# A minibinder at the proline loop of a Bet v I family protein

A proline sat in a loop of the target, a Bet v I/Major latex protein domain-containing protein, with a second loop and a helix nearby. A 73-residue minibinder met this site through its own helices 2 and 3. All structures and binding effects here were computed with a model, and none was measured.

Target sequence: MTSVSIQIEVSSTFPADKVFKVFSDFDNVAPKVNPAVFKSIETVEGNGGVGTIKIFTFGDAVPFTSGKYKVDAIDTSNFSYNYSFFEGDCLMGILDSINHHIKVVPTDGGSIFKQTVIYNCKGSDKPSEDILKAEKEIYEKTYKAIEAHGAAHPDTY

Starting binder: MNPKRTTRELGEEIERIVRDPFFLEHGRALIREAERNAGDERAFRRSVRKIEKFLEKAARFEARVAAARRAAQ

This is the structural model for those sequences.
């Protein structure tokens, strides 16, 4: 079985709990700050905890239409959130799943947002380097937009 | 209906109209999926519908990029 991964690390001057709080509101914030990528995110089963299933509808700036993902793990005290896509054209016809591991690590000057994305291939075909680079850039841009939203709304986050 | 001819024609259309590298690589991946499904009529038809939907989205994206470029000049 073949897998490939990308990793995103972005520094923030915000404490880890604030960063994690704004990212916990992803379903509302992402469509506001980057509708070109995030058209909507809707819960179709569950209440937001582990086992929750959501539909991600992509915007017009990416080639995908939609994907379903499941919340795999949440650890609020360690600022981690794991989820996996298991259905949708984001699997590109060659993947069984895409695992996302998000963790916010406290630092002396704020925090570091870390995201590992693991592409689990059905066979020997894997996403091209151009696709991996494009997805990494999207995740980095998304983090920065969501962090900026949190900074602009200090009474909420 | 000839899967090889259909897949080749759709691939040519993708290469003709899609300029963005991310869209282009995804379009090529959809063509490979259709090629893998050529022996299964139902799966092949689903693959073709995915490609057609992709082409509509890619065409809209390319039009927006072209319009944005004109507005910036």
């Amino acid at each position: 079985m073949t897998s490939v991964s990308i990793q995103i690390e972005v520094s923030s001057t915000f404490p880890a709990d604030k960063v994690f709080k704004v990212f916990s509101d992803f379903d509302n914030v992402a469509p506001k700050v980057n509708p070109a990528v995030f058209k909507s995110i809707e819960t179709v089963e569950g209440n937001g905890g582990v086992g929750t299933i959501k539909i991600f509808t992509f915007g017009d700036a990416v080639p995908f239409t939609s994907g379903k993902y499941k919340v795999d793990a949440i650890d609020t005290s360690n600022f981690s959130y794991n989820y996996s896509f298991f259905e949708g054209d984001c699997l590109m016809g060659i993947l069984d799943s895409i695992n996302h591991h998000i963790k916010v690590v406290p630092t002396d000057g704020g925090s570091i947002f870390k995201q590992t994305v693991i592409y689990n291939c059905k066979g020997s075909d894997k996403p091209s380097e151009d696709i991996l680079k494009a997805e990494k850039e999207i995740y980095e841009k998304t983090y920065k937009a969501i962090e900026a939203h949190g900074a602009a709304h200090p009474d909420t986050y | 209906m000839n899967p090889k001819r259909t897949t080749r024609e759709l691939g040519e259309e993708i290469e003709r109209i899609v300029r963005d590298p991310f869209f282009l690589e995804h379009g090529r991946a959809l063509i490979r999926e259709a090629e893998r499904n050529a022996g299964d009529e139902r799966a092949f038809r689903r693959s073709v519908r995915k490609i057609e939907k992709f082409l509509e989205k890619a065409a809209r994206f390319e039009a927006r990029v072209a319009a944005a470029r004109r507005a910036a000049q």

Each step made one or more swaps in the reference, the best binder up to that point.

## The loop around target P63

Step 1 combined F23P, K57R and R60G. Binder F23 had rested on target A61, V62 and P63, K57 had hydrogen-bonded to the backbone of target G59, V62 and F64, and R60 had formed a salt bridge with target D60. Computed binding went down sharply, and the variant was dropped. The model could not place it reliably. All three swaps altered the hold on one loop, and proline and glycine may also have destabilized the binder's helices.

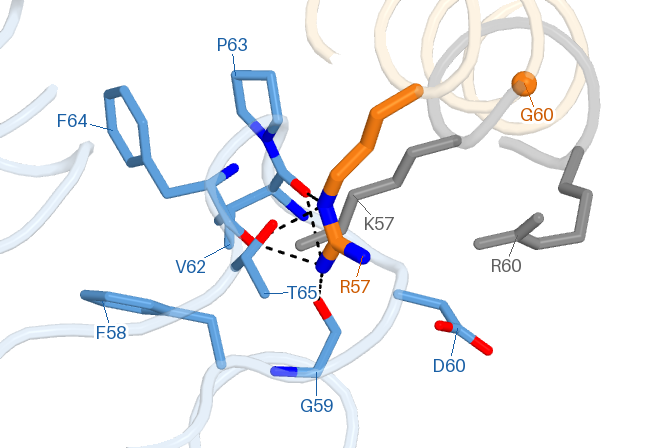
Binder swaps K57R and R60G beside target G59, D60, V62 and F64, with old side chains gray, new ones orange and target residues blue. The close-ups each come from a single predicted structure, whose polar contacts are dashed; the discussion ignores those that don't recur across predictions.

Step 2 made H26Q alone, replacing a ring that lay against target P63 and F64. The result was a large predicted loss, so histidine stayed. No dependable pose emerged. Glutamine can hydrogen-bond much as histidine does, which suggested that the flat ring was what mattered.

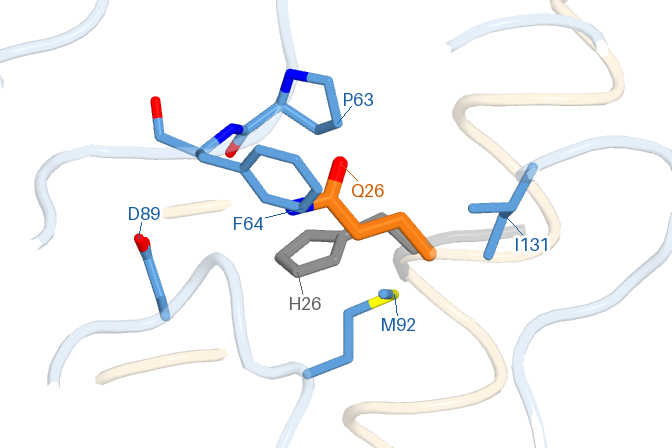
H26Q near target P63, F64 and M92, with the variant laid onto the earlier design's pose.

Step 3 brought F23Y, A29L and K57M. Binder F23 and K57 had held the target's P63 loop, while A29 only grazed target M92. Predicted affinity fell steeply, and the set was discarded. The binding geometry was uncertain. Methionine cannot donate lysine's hydrogen bonds to the backbone, a plausible cause that this step did not isolate.

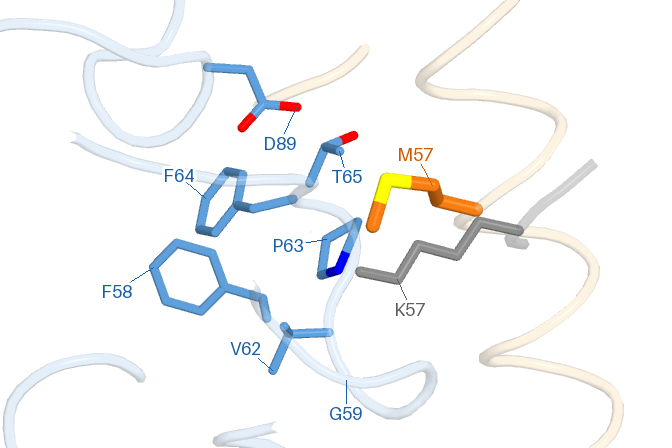
K57M beside target G59, V62 and F64.

Step 4 joined F22L, K57E and R60K. Binder F22 had bridged the target's P63 loop and its helix at I131, A134, E135 and I138, while K57 and R60 flanked target D60. The set was computed to be highly unfavorable and was not kept. It had no clear pose, perhaps because glutamate brought negative charge toward target D60 and the backbone carbonyls.

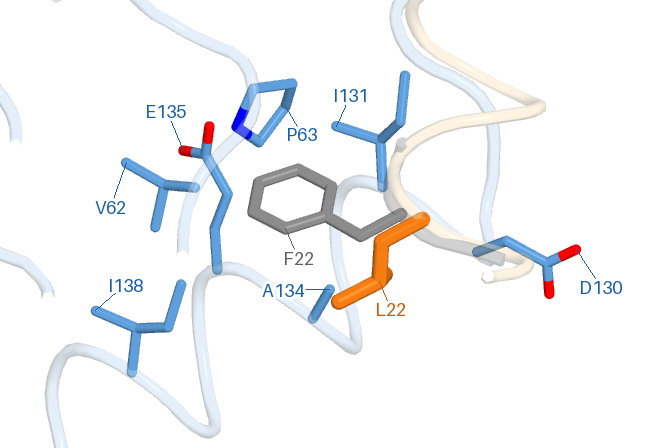
F22L near target P63, I131 and I138, with the variant laid onto the earlier design's pose.

Step 5 tested F23W, enlarging the ring on target A61, V62 and P63. Computed binding went up, and this became the reference. Tryptophan kept those contacts and reached target D60, probably benefiting from covering more of the loop. Binder P21 also settled against target D130 and A29 against M92, while F22 left target V62.

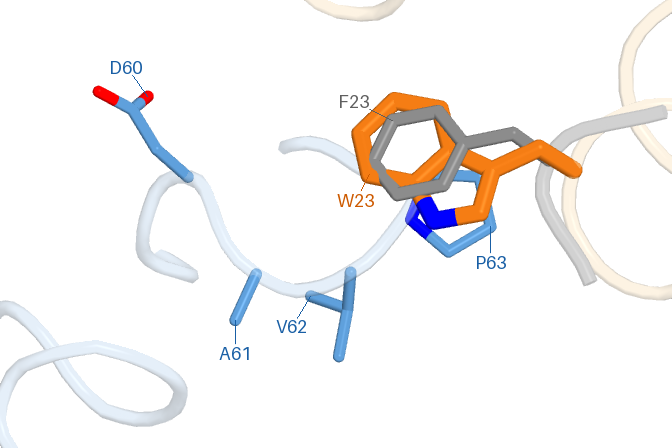
F23W against target D60, A61, V62 and P63.

## The flanks near target M92 and I131

Step 6 introduced E25P, A29R and F54A, at residues that had touched target I131, M92 and P63, respectively. A large predicted loss left the reference unchanged. No pose could be trusted. Proline may have distorted helix 2, arginine put charge by a nonpolar side chain, and alanine removed a ring, but their effects could not be separated.

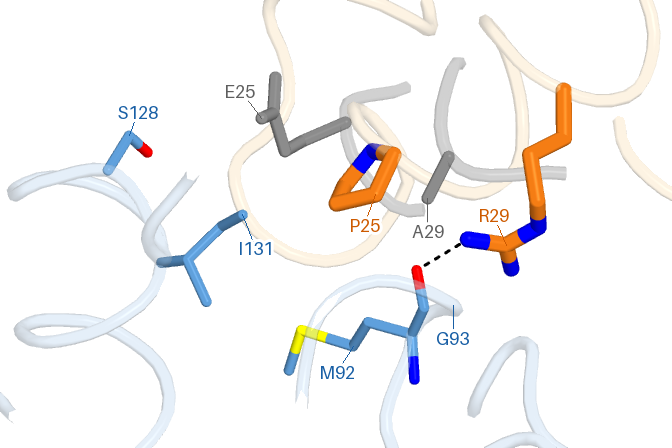
E25P and A29R near target M92, G93, S128 and I131.

Step 7 comprised R32K, F54I and F61K. Binder F54 had leaned on target P63, whereas R32 only brushed target I94, and F61 target D60 and A61. The trio was predicted to be very harmful and was set aside. Its placement was unresolved. Losing two phenylalanines might have weakened the binder's own packing as well as its cover of the loop.

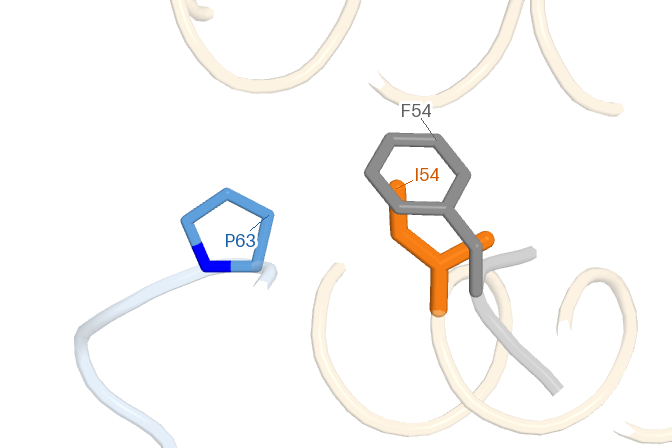
F54I beside target P63.

Step 8 made E25Q, R36K and K57Q. Binder E25 had touched target I131, R36 had scarcely reached target G93, and K57 had bonded to the loop backbone. Predicted affinity dropped far below the reference, which stood. The model found no convincing arrangement. Though the swaps looked mild, glutamine lacked the charge and reach of K57.

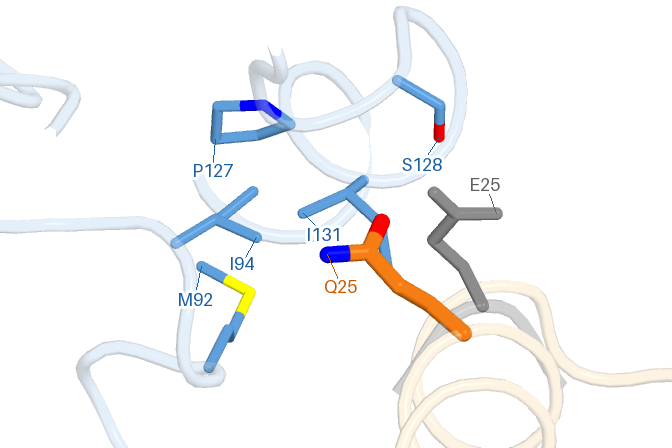
E25Q near target S128 and I131.

## Between the target's loops and helix

Step 9 grouped H26P, K57M and R60K. Binder H26 had contacted target P63, F64 and M92, K57 the loop backbone, and R60 target D60. Computed binding fell heavily, and the swaps were abandoned. Their pose was undetermined. A proline within the helix and the loss of lysine's hydrogen bonds were both credible causes.

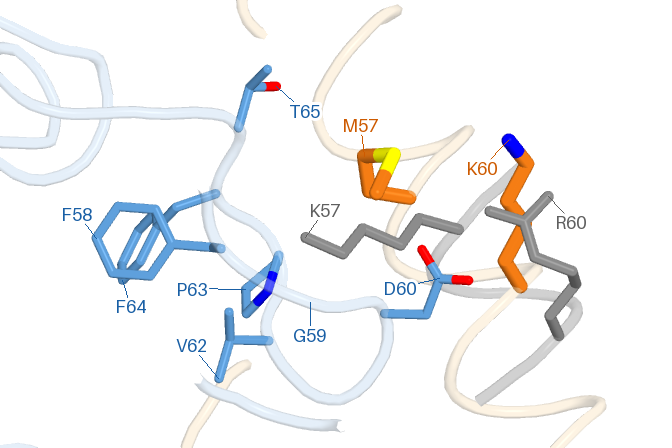
K57M and R60K beside target G59, D60, V62 and F64.

Step 10 applied F22R, F54V and R60M. Binder F22 had spanned the target's loop and helix, F54 had touched target P63, and R60 had paired with target D60. The combination was computed to be strongly unfavorable and went no further. No reliable complex was predicted. Arginine probably suited the largely nonpolar patch poorly, though the other swaps also removed a ring and a charge.

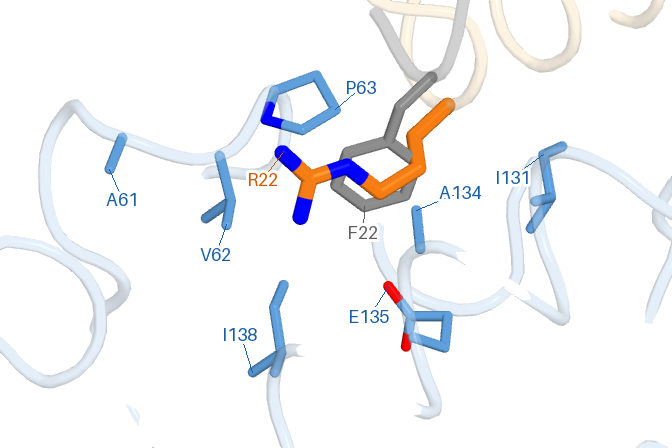
F22R near target P63, I131, E135 and I138.

Step 11 combined K4E, F22Y and H26F. Binder K4 had no lasting target contact, F22 lay between target P63 and the helix, and H26 touched target P63, F64 and M92. This gave a large predicted gain, and all three entered the reference. Y22 lost target F64 but hydrogen-bonded to E135, while F26 kept histidine's partners and E4 stayed off the interface. Binder R32 gained a salt bridge to target D125, although E25 came near the like charge of target D130. The added hydrogen bond and a more hydrophobic ring likely helped, but neither was tested alone.

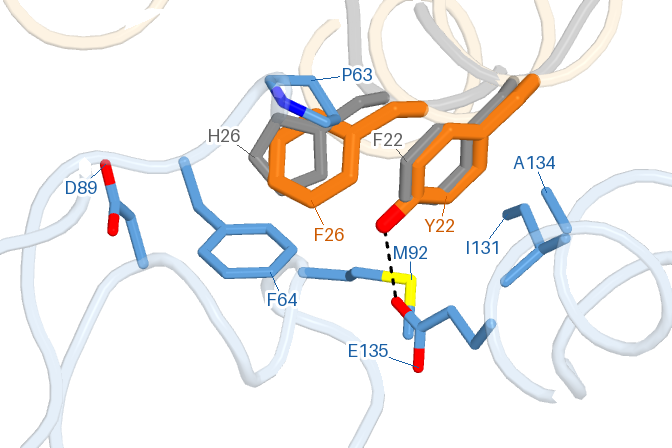
F22Y and H26F among target P63, F64, M92 and E135.

Step 12 made W23Y, A29L and E56P. Binder W23 had covered target A61, V62 and P63, A29 hardly touched target M92, and E56 had no steady partner. Predicted affinity rose, and the variant became the reference. Y23 hydrogen-bonded to the backbone of target D60 and V62, L29 packed against target M92 and I94, and K57 gained a salt bridge to target D60. P56 made no steady contact, leaving its role unexplained. Y23 and L29 had both appeared in step 3, so K57M now looked the likelier cause of that loss, although the surrounding sequence differed.

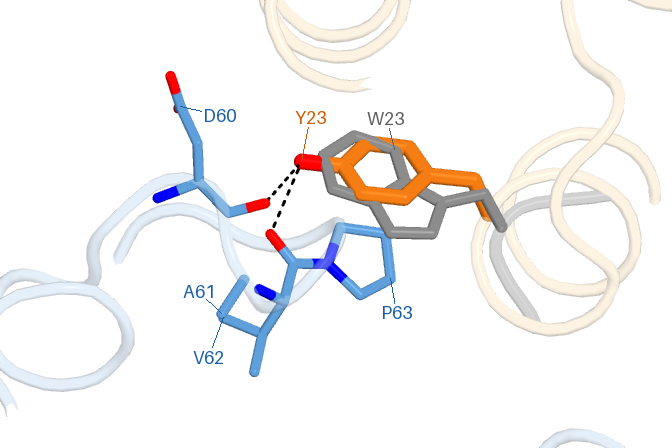
W23Y against target D60, V62 and P63.

## Along the binder's helix 2

Step 13 tried P21W, L29A and R60M, at residues that had met target D130, M92 and I94, and D60, respectively. Computed binding went down markedly, and the reference was retained. W21 added contacts with target I131 and A134, but A29 barely reached target M92 and M60 lost the salt bridge. Binder Y22 also lost packing against target V62, A134 and E135. The tryptophan's extra surface apparently did not offset these losses.

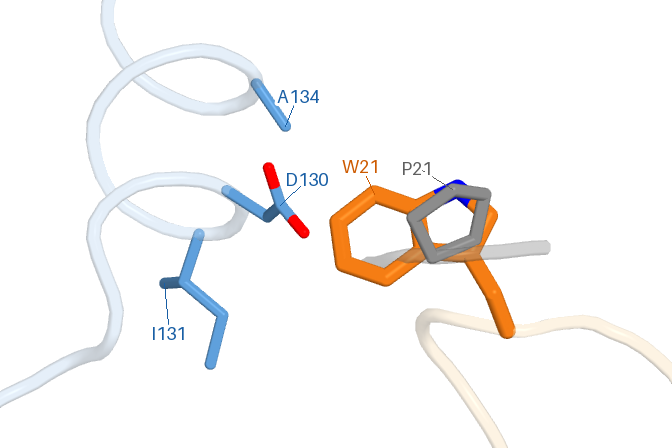
P21W beside target D130, I131 and A134.

Step 14 made only Y22D, replacing the ring that linked target V62 and P63 to the helix and bonded to target E135. It was predicted to be severely harmful, so tyrosine remained. The variant had no well-defined pose. Aspartate was probably too short to fill the space, and it brought a like charge toward target E135.

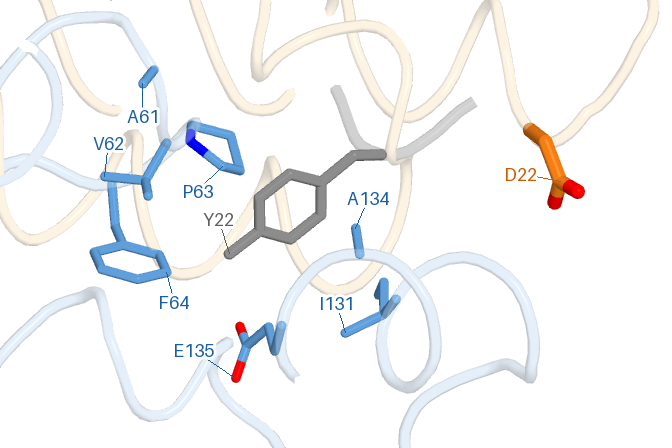
Y22D near target P63, I131 and E135, with the variant laid onto the earlier design's pose.

Step 15 joined E25Y, F26G and P56A. Binder E25 had lain by target S128, D130 and I131, F26 had packed on target P63, F64, D89 and M92, and P56 had no steady partner. The outcome was a large predicted loss, and nothing was carried forward. Y25 touched target M92 and I131, G26 barely met P63, and A56 stayed off the interface. The gap left by the ring likely outweighed any relief of charge repulsion at position 25.

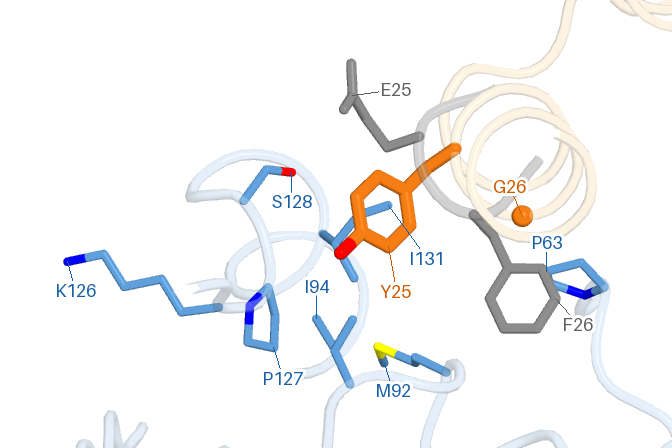
E25Y and F26G near target P63, M92 and I131.

Step 16 brought F26L, L29K and E33K. Binder F26 and L29 had shared target M92, with F26 also on P63 and F64 and L29 on I94, while E33 skimmed target G93. Predicted affinity fell sharply, and the reference held. The model could not settle on a pose. Removing a ring and placing charge on a hydrophobic patch may both have contributed.

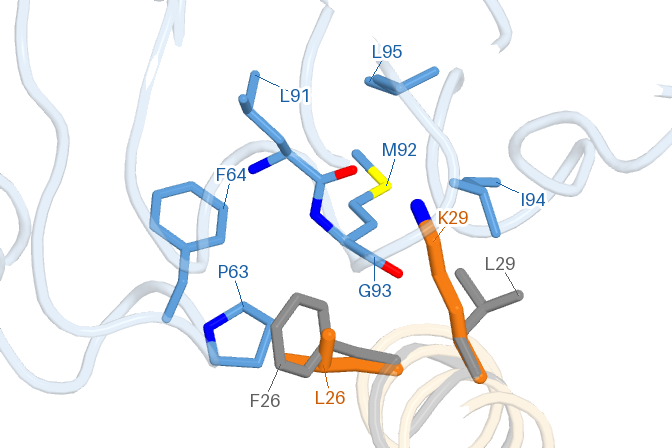
F26L and L29K near target F64, M92 and I94, with the variant laid onto the earlier design's pose.

Step 17 isolated L29A, shortening the side chain on target M92 and I94. This was computed to be very unfavorable, and leucine stayed. Alanine merely grazed target M92. Earlier references had managed with alanine, but this one apparently relied on leucine's reach, which could also account for much of the loss in step 13.

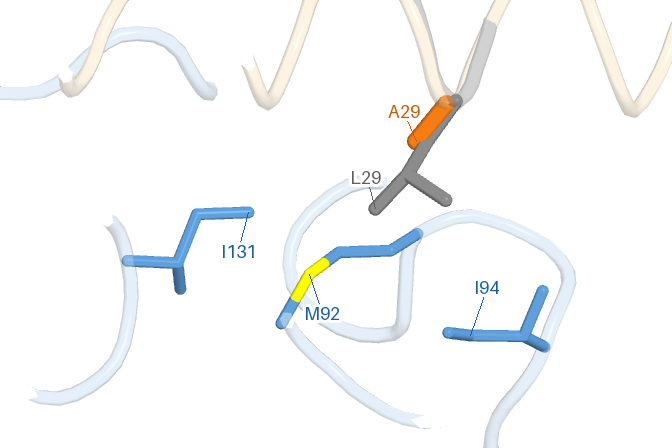
L29A near target M92, I94 and I131.

Step 18 tested Y22L, at the residue that spanned the target's loop and helix and bonded to E135. Computed binding went down, less steeply than with aspartate, and the swap was not adopted. Leucine contacted target V62, P63, F64, I131 and A134 but missed E135 and I138. Nonpolar bulk seemed to do part of the job, without tyrosine's length or hydroxyl.

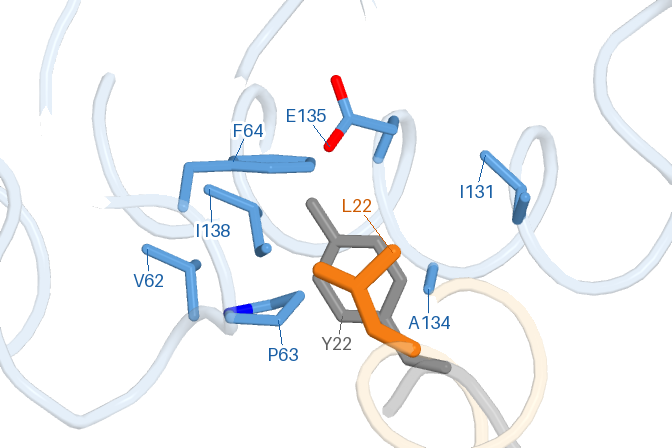
Y22L among target P63, I131, A134, E135 and I138.

## The whole interface

The best design came from step 12 and carried K4E, F22Y, F23Y, H26F, A29L and E56P. Its modelled interface was confident, and its predicted binding was far better than that of the start.

Final binder: MNPERTTRELGEEIERIVRDPYYLEFGRLLIREAERNAGDERAFRRSVRKIEKFLPKAARFEARVAAARRAAQ

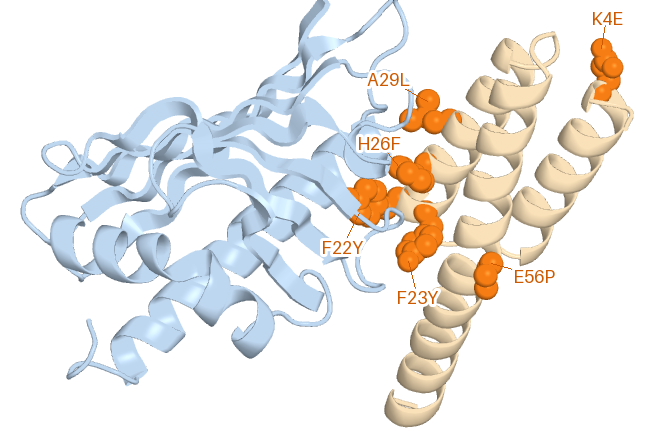
The final complex, with the target pale blue, the binder pale orange and side chains that differ from the start as orange spheres.

The predictions favored aromatic rings around target P63. Binder position 22 did best with tyrosine, which reached the target's helix and bonded to E135. Position 23 suited tryptophan or a tyrosine that bonded to the loop backbone. Position 26 favored a ring against target P63, F64 and M92, with phenylalanine in the best design. Beside it, position 29 favored leucine on target M92 and I94.

Positive side chains completed the modelled interface: binder K57 at the loop backbone, K57 and R60 at target D60, and R32 and R36 at target D125. Every variant that replaced K57, R60 or F54 brought a predicted loss, though always alongside other swaps. The clearest things to avoid were aspartate or leucine at 22, glutamine at 26 and alanine in place of L29. With less certainty, the predictions also disfavored positive charge at 22 or 29 and new prolines at 23, 25 or 26.